# Fitting a minibinder to a Capnocytophaga DUF4142 protein

This site poses the problem of covering an oily helix while also satisfying the polar groups beyond it. The target, a DUF4142 domain-containing protein from Capnocytophaga, begins with a helical stretch rich in aromatic and aliphatic side chains, followed by a mixed surface of hydrophobic, polar and charged residues. The binder is a 92-residue helical miniprotein.

Target sequence: MKHIYFIILFLSFGALQAQSLEKLRTAYTTASDSKENAVAFVELMANAPTTDVVLSAYKGASKMILAKFGGNRIALLKEGKPLLENALKQQPQNAELHLIRLSVQEHLPKVVPYRNDITDDKDFILAHYAQQTRELQKYIAGFVKKSKVFNDGEKKKMGL

Starting binder: SKETFNEIMRRLLREAQAGGFTLEETRALLAQVIEQEKLGKKQIARAEALEGFLDPEQKKQLKQLKSNLKVLKEVRAELEELVAEMEAEEAA

Backbone model:
């Protein structure tokens, strides 16, 4: 009877998963800063399964960020866009996915026909920021502070 | 009181196989093992996908969690067989 209550032992699984996601988010913050960072991030995301919605979104983003630096641009966009869009289709209320799409679209060249969701993603983030965990709020704030699509008034409303 | 997760799971299996639990208690243990396996699979899969981001201590933790999941799968299979045997005995 009392031995059955040791289910709590798997709480350490959750901690490692949270720590690994935190390290992914840290790497994503600088993934677009250089070609070297973009290549490294693509390599780190190579094994992300399509069955994990959030990781699939980051994998799609990794390809589109690398496309910014040239090379196999058409193929990278063709591979990356569906991964990110399918993730948002599956979890349309996930603020992290909206942030990922905003960060990708904001930095794609204007000639790339994938910039039409910036306003929608910004509006979602503004409306839902206060309900996010402290950890996710800090992550979102890091992007918003650097972003050119959020004006000073919008940043001020988020306490930034 | 300082048993590892794997030692606890194997001890509970041995107690069940030795007749230390009722059918209802054995079903409850099996249900919990199934839920722990499901949770562990999901969390380990994400950590494995992100292994390149982990430091050496976290990689060591991941290896231990994979070992725990393997034992859970083994215990689940044995408990499923045991429950089926106990159910057949009560039906007889």
């Amino acid at each position: 009877m009392k031995h059955i209550y040791f289910i709590i032992l798997f709480l350490s699984f959750g901690a490692l998963q949270a720590q690994s996601l935190e390290k992914l988010r840290t790497a994503y913050t600088t993934a677009s800063d250089s070609k070297e960072n973009a290549v490294a991030f693509v390599e780190l995301m190579a094994n992300a399964p399509t069955t994990d919605v959030v990781l699939s979104a980051y994998k799609g983003a990794s390809k589109m960020i690398l496309a910014k630096f040239g090379g196999n641009r058409i193929a990278l966009l063709k591979e990356g866009k569906p991964l990110l869009e399918n993730a948002l289709k599956q979890q349309p209320q996930n603020a992290e996915l909206h942030l990922i799409r905003l960060s990708v679209q904001e930095h794609l060249p204007k000639v790339v026909p994938y910039r039409n969701d910036i306003t929608d993603d910004k509006d979602f983030i503004l409306a839902h920021y206060a309900q996010q965990t402290r950890e996710l709020q800090k992550y979102i704030a890091g992007f918003v502070k650097k972003s050119k699509v959020f004006n000073d008034g919008e940043k001020k409303k988020m306490g930034l | 009181s300082k048993e590892t997760f794997n030692e606890i799971m194997r001890r509970l299996l041995r107690e069940a196989q030795a007749g230390g639990f009722t059918l209802e208690e054995t079903r409850a243990l099996l249900a919990q093992v199934i839920e722990q396996e499901k949770l562990g699979k999901k969390q380990i899969a994400r950590a494995e996908a992100l292994e390149g981001f982990l430091d050496p201590e976290q990689k060591k933790q991941l290896k231990q969690l994979k070992s725990n999941l393997k034992v859970l799968k083994e215990v689940r299979a044995e408990l499923e067989e045991l429950v089926a045997e106990m159910e057949a005995e009560e039906a007889a």

All structures here are computed, and each effect comes from comparing predicted interfaces rather than from measurement. Every substitution is in the binder, and each mutant is made from, and compared with, the best design so far.

## Tyrosine in place of Phe53

The predicted effect of tyrosine in place of Phe53 is weaker binding. On the binder's second helix, Phe53 rests against the target's Lys23, Leu24, Ala27, Leu44 and Met45. Tyrosine adds a hydroxyl that needs room and a hydrogen-bond partner, which this patch may not offer in the present arrangement. The mutant cannot be placed reliably, and Phe53 stays.

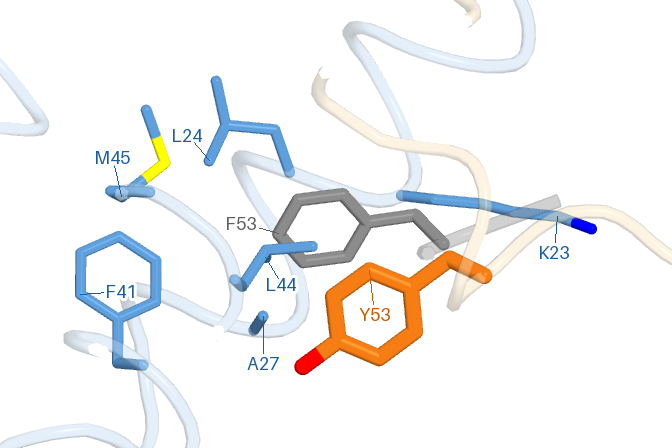
Tyrosine in place of Phe53 near target Lys23, Leu24 and Leu44, with the old side chain gray, the new one orange and target residues blue. Dashes in these pictures mark polar contacts in a single prediction; only those that persist from model to model count as bonds in the text.

## Tyrosine in place of Phe53, aspartate in place of Gln58

Tyrosine in place of Phe53 with aspartate in place of Gln58 is predicted to be unfavorable to binding. Gln58, on the third helix, touches target Leu16 and hydrogen-bonds to target Gln19 and Lys23. Aspartate is shorter and cannot donate a hydrogen bond, but its contribution is unclear, since the tyrosine is a setback by itself. No dependable arrangement emerges, and neither substitution is kept.

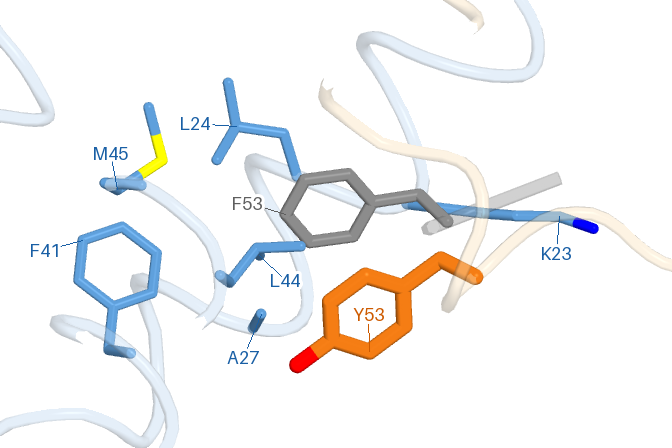
Tyrosine in place of Phe53, with target Lys23, Ala27 and Met45.

## Threonine in place of Ile8

For threonine in place of Ile8, the prediction is essentially unchanged binding. Neither side chain makes lasting contact with the target from this first-helix position, which probably explains why added polarity matters little. Ile8 stays.

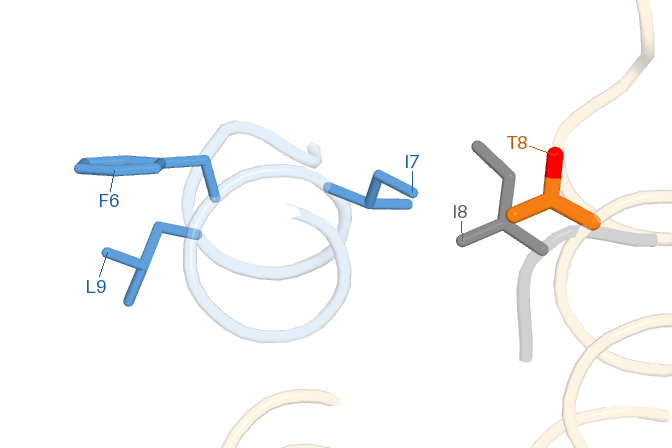
Threonine in place of Ile8, with target Phe6, Ile7 and Leu9.

## Tyrosine in place of Leu39

With tyrosine in place of Leu39, binding is expected to strengthen. The leucine, on the second helix, has no consistent partner, whereas the longer tyrosine reaches target Phe10 and Phe13. Covering these rings plausibly outweighs the loss of hydrogen bonds from binder Gln43 to the target's Gly14 backbone and from binder Gln58 to target Lys23. This mutant becomes the best design so far.

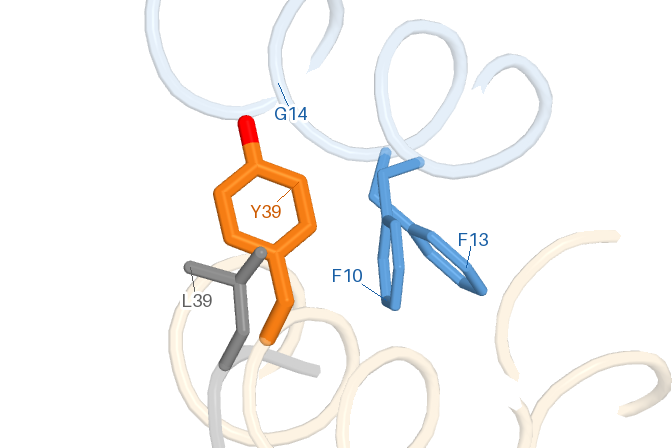
Tyrosine in place of Leu39, with target Phe10, Phe13 and Gly14.

## Tyrosine in place of Phe53, in the Tyr39 design

Tyrosine in place of Phe53 appears strongly unfavorable to predicted binding in this background. Phe53 now touches target Phe41 as well as its earlier partners, and the tyrosine mutant has no trustworthy placement. The hydroxyl may again be hard to accommodate as the binder currently sits, and it is not adopted.

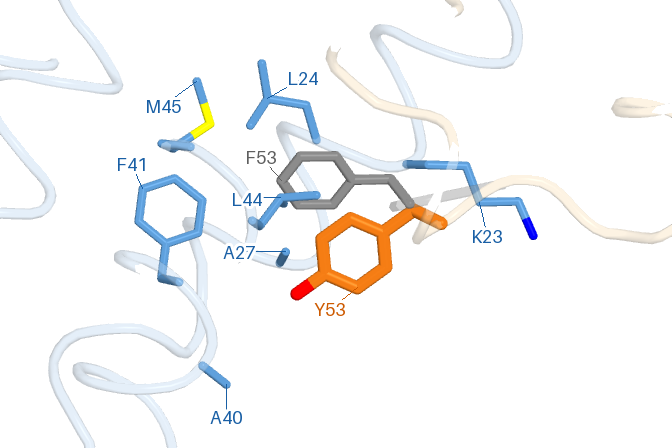
Tyrosine in place of Phe53, with target Leu24, Phe41 and Leu44.

## Leucine in place of Gln36 and Ala49, valine in place of Leu65

For leucine in place of both Gln36 and Ala49, with valine in place of Leu65, the prediction is sharply reduced binding. Gln36 lies against target Phe10 and hydrogen-bonds to the target's Phe6 backbone, which a leucine side chain cannot do. Ala49 grazes the target around Leu44, Pro49 and Leu55, while Leu65 covers target Phe13 and Leu16. A lost bond, crowding or shorter reach could each contribute, but the mutant's position is too uncertain to tell. All three are discarded.

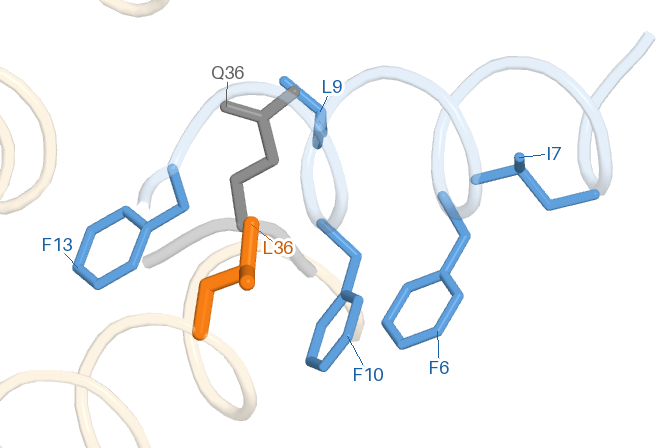
Leucine in place of Gln36, with target Phe6, Leu9 and Phe10.

## Phenylalanine in place of Leu50

The modelled effect of phenylalanine in place of Leu50 is much weaker binding. Leu50 fits against target Ser20, Leu24 and Leu55. Both side chains are hydrophobic, so shape is the probable difficulty: a broad, rigid ring may not fit where a branched chain does. No convincing complex results, and Leu50 stays.

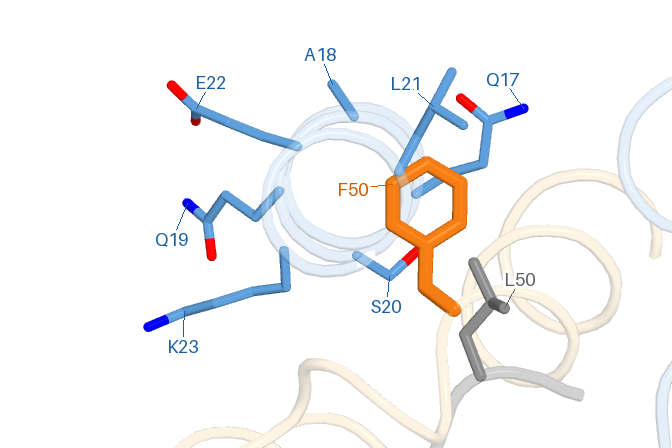
Phenylalanine in place of Leu50, laid onto the earlier design's pose, with target Gln17, Ser20 and Leu21.

## Valine in place of Ala49

Valine in place of Ala49 is computed to be highly unfavorable to binding. The alanine only brushes target Leu44, Asn47, Ala48, Pro49 and Leu55, and the mutant cannot be positioned with confidence. Light contact need not mean spare room, and valine also suits helices less well than alanine. Crowding would fit the earlier mutant carrying Leu49 too. Ala49 stays.

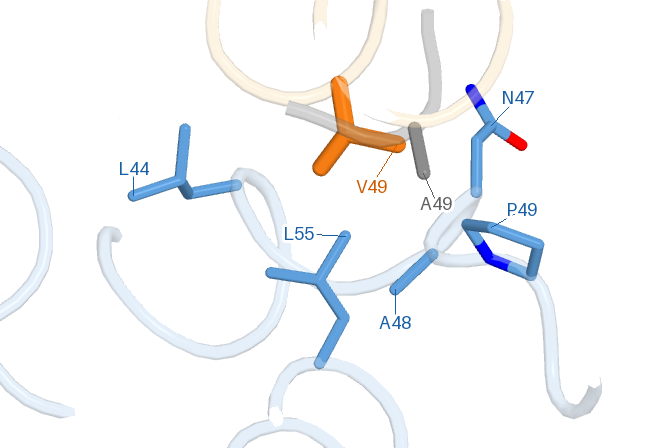
Valine in place of Ala49, with target Leu44, Pro49 and Leu55.

## Alanine in place of Gln43, arginine in place of Ala45, tyrosine in place of Phe53

For alanine in place of Gln43, arginine in place of Ala45 and tyrosine in place of Phe53, the prediction is enhanced binding. Ala43 keeps the glutamine's contacts with target Phe13 and Gln17 but gives up Gly14, which binder Tyr39 now reaches. Arg45 skims target Pro49 and Thr51, where alanine had no regular partner. Tyr53 holds target Lys23, Ala27 and Leu44, but not Leu24, Phe41 or Met45.

Elsewhere, binder Phe5 gains target Tyr5 and Phe6. Binder Leu54 leaves target Ser20, binder Gln58 leaves target Leu16, and the salt bridge from binder Asp55 to target Lys23 disappears. Perhaps the accompanying substitutions let the binder settle in a way that accommodates the hydroxyl, though none can be credited individually. All three enter the best design so far.

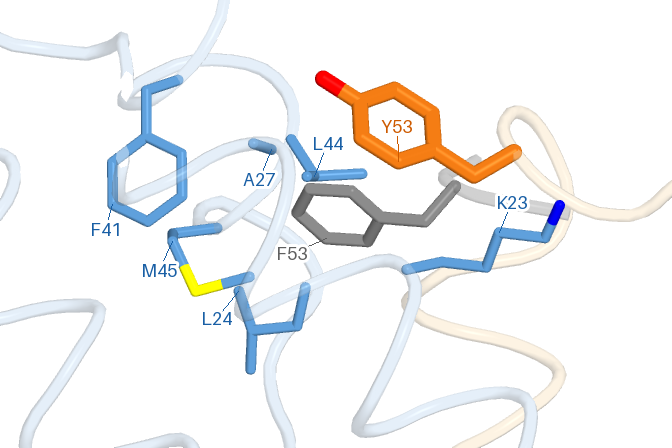
Tyrosine in place of Phe53, with target Lys23, Ala27 and Leu44.

## Tyrosine in place of Arg46, valine in place of Leu65

Tyrosine in place of Arg46 with valine in place of Leu65 is predicted to weaken binding. Arg46 touches target Ser20 and Leu55 and forms a salt bridge with target Asp52. Tyrosine offers Asp52 a neutral hydrogen bond instead, keeps Leu55, and trades Ser20 for Gln17 and Leu21. Val65 retains target Phe13 and Leu16 but loses Ser12.

The binder shifts, gaining contacts through its Lys42 and Arg45 while its first helix loses contacts with target Tyr5 and Phe6. The missing charge pair is a plausible cause, but valine may share the responsibility. Neither substitution is kept.

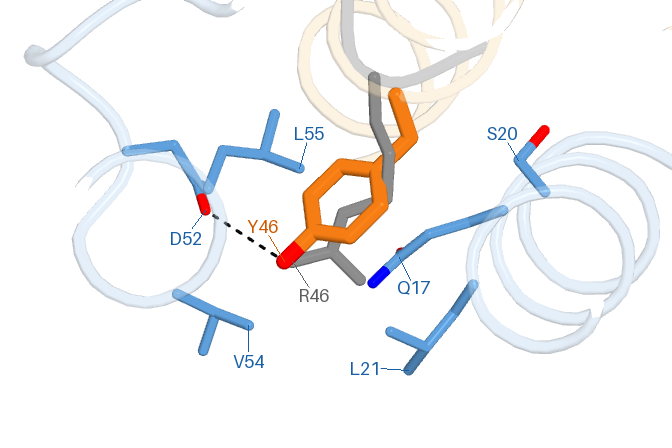
Tyrosine in place of Arg46, with target Gln17, Leu21, Asp52 and Leu55.

## Alanine in place of Met9

Alanine in place of Met9 is predicted to be very unfavorable to binding. Methionine reaches from the first helix to target Phe6, and alanine falls short. Binder Phe5 also loses target Tyr5, and binder Arg46 loses target Ser20, although binder Leu72 gains target Phe13. The long, flexible methionine probably helps seat the first helix, and it stays.

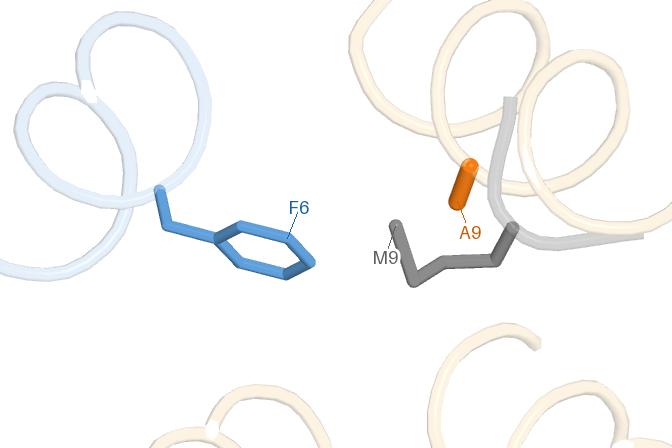
Alanine in place of Met9, with target Phe6.

## Phenylalanine in place of Leu12 and Leu62

For phenylalanine in place of both Leu12 and Leu62, the prediction is enhanced binding. Leu12 has no stable target contact, whereas Phe12 meets target Lys2 and Tyr5. On the third helix, Phe62 turns a glancing touch on target Leu16 into firm packing. Binder Phe21 gains target Lys2 and binder Gln36 gains target Phe13, while target Phe6 loses its contact with binder Phe5 and its hydrogen bond with binder Gln36. The larger rings seem to fill gaps, though their shares cannot be separated. Both join the best design so far.

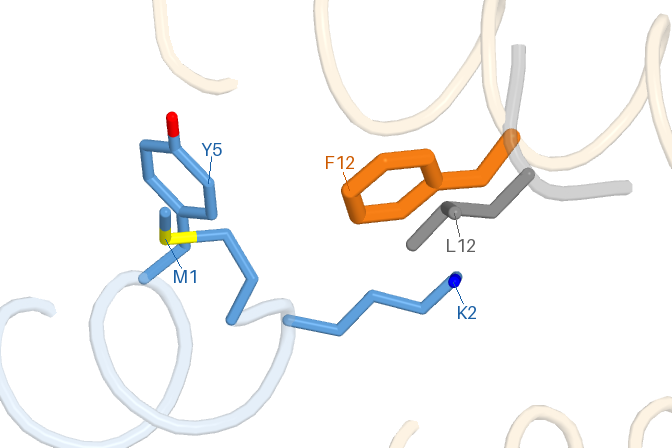
Phenylalanine in place of Leu12, with target Met1, Lys2 and Tyr5.

## Proline in place of Ile8

The predicted effect of proline in place of Ile8 is stronger binding. By now Ile8 touches target Tyr5, and proline does the same, while binder Leu72 gains target Phe13. Proline lacks the backbone hydrogen that a helix normally uses, so it might subtly reshape the first helix, but the contacts do not really explain the gain. Pro8 is carried forward.

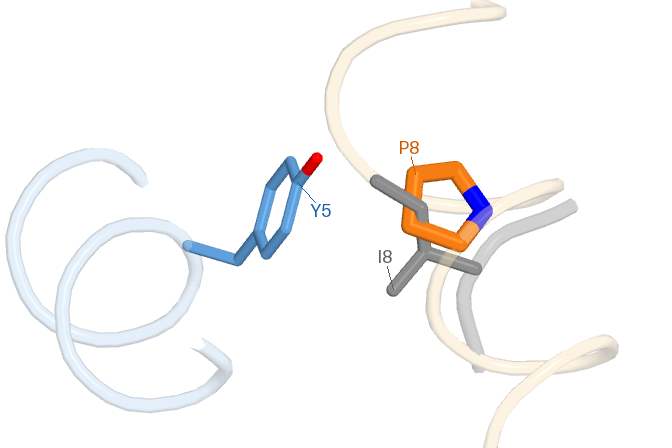
Proline in place of Ile8, with target Tyr5.

## Aspartate in place of Arg46

Aspartate in place of Arg46 is expected to be severely unfavorable to binding. Arginine lies along target Gln17, Ser20 and Leu55 and pairs with target Asp52. Aspartate shortens the side chain and reverses its charge, probably turning attraction into repulsion, and no reliable placement remains. As with the Tyr46 mutant, the result suggests that a positive charge is valuable here. Arg46 stays.

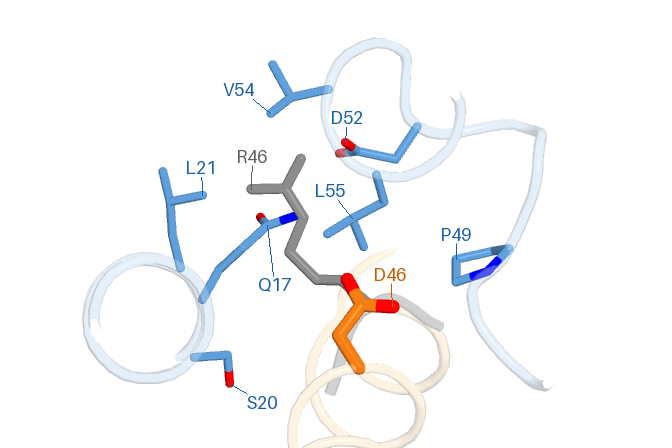
Aspartate in place of Arg46, with target Ser20, Asp52 and Leu55.

## Threonine in place of Gln32

For threonine in place of Gln32, the prediction is little change in binding. Both side chains touch target Phe6 from the second helix, so the shorter one apparently suffices. Binder Arg45 gains contact with target Pro49 without evident benefit, and Gln32 stays.

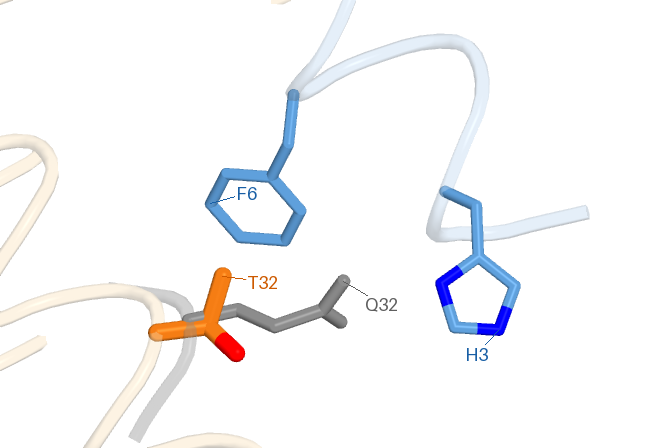
Threonine in place of Gln32, with target His3 and Phe6.

## What this target asks of a binder

The best design overall carries Pro8, Phe12, Tyr39, Ala43, Arg45, Tyr53 and Phe62. It is predicted to bind far better than the starting design, with a confidently modelled interface.

Final binder: SKETFNEPMRRFLREAQAGGFTLEETRALLAQVIEQEKYGKKAIRRAEALEGYLDPEQKKQFKQLKSNLKVLKEVRAELEELVAEMEAEEAA

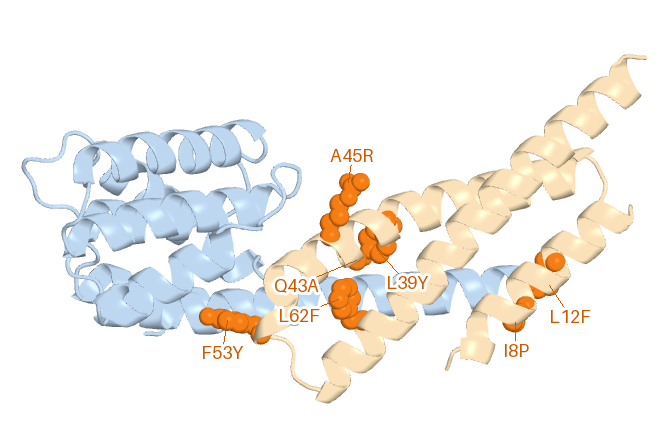
The final complex, with the target pale blue, the binder pale orange and side chains that differ from the start as orange spheres.

The predictions favor broad hydrophobic coverage of the target's first helix. Binder Met9 supplies a long side chain for target Phe6, and binder Tyr39 a ring for target Phe10 and Phe13. As a pair, phenylalanines at binder positions 12 and 62 suit target Tyr5 and Leu16. Binder Phe5, Gln36, Leu65 and Leu72 extend this coverage, although none is tested alone.

Farther along, the predictions favor close fit and complementary charge: arginine at binder position 46 opposite target Asp52, a small alanine at 49 and leucine at 50. Binder position 53 carries a ring against target Lys23, Ala27 and Leu44, with tyrosine favored only in the company of Ala43 and Arg45. Position 32 tolerates threonine, and the modelled benefit of Pro8 may be particular to this design. The changes to avoid, on these predictions, are shortening Met9, putting a negative charge at 46, and adding bulk at 49 or 50.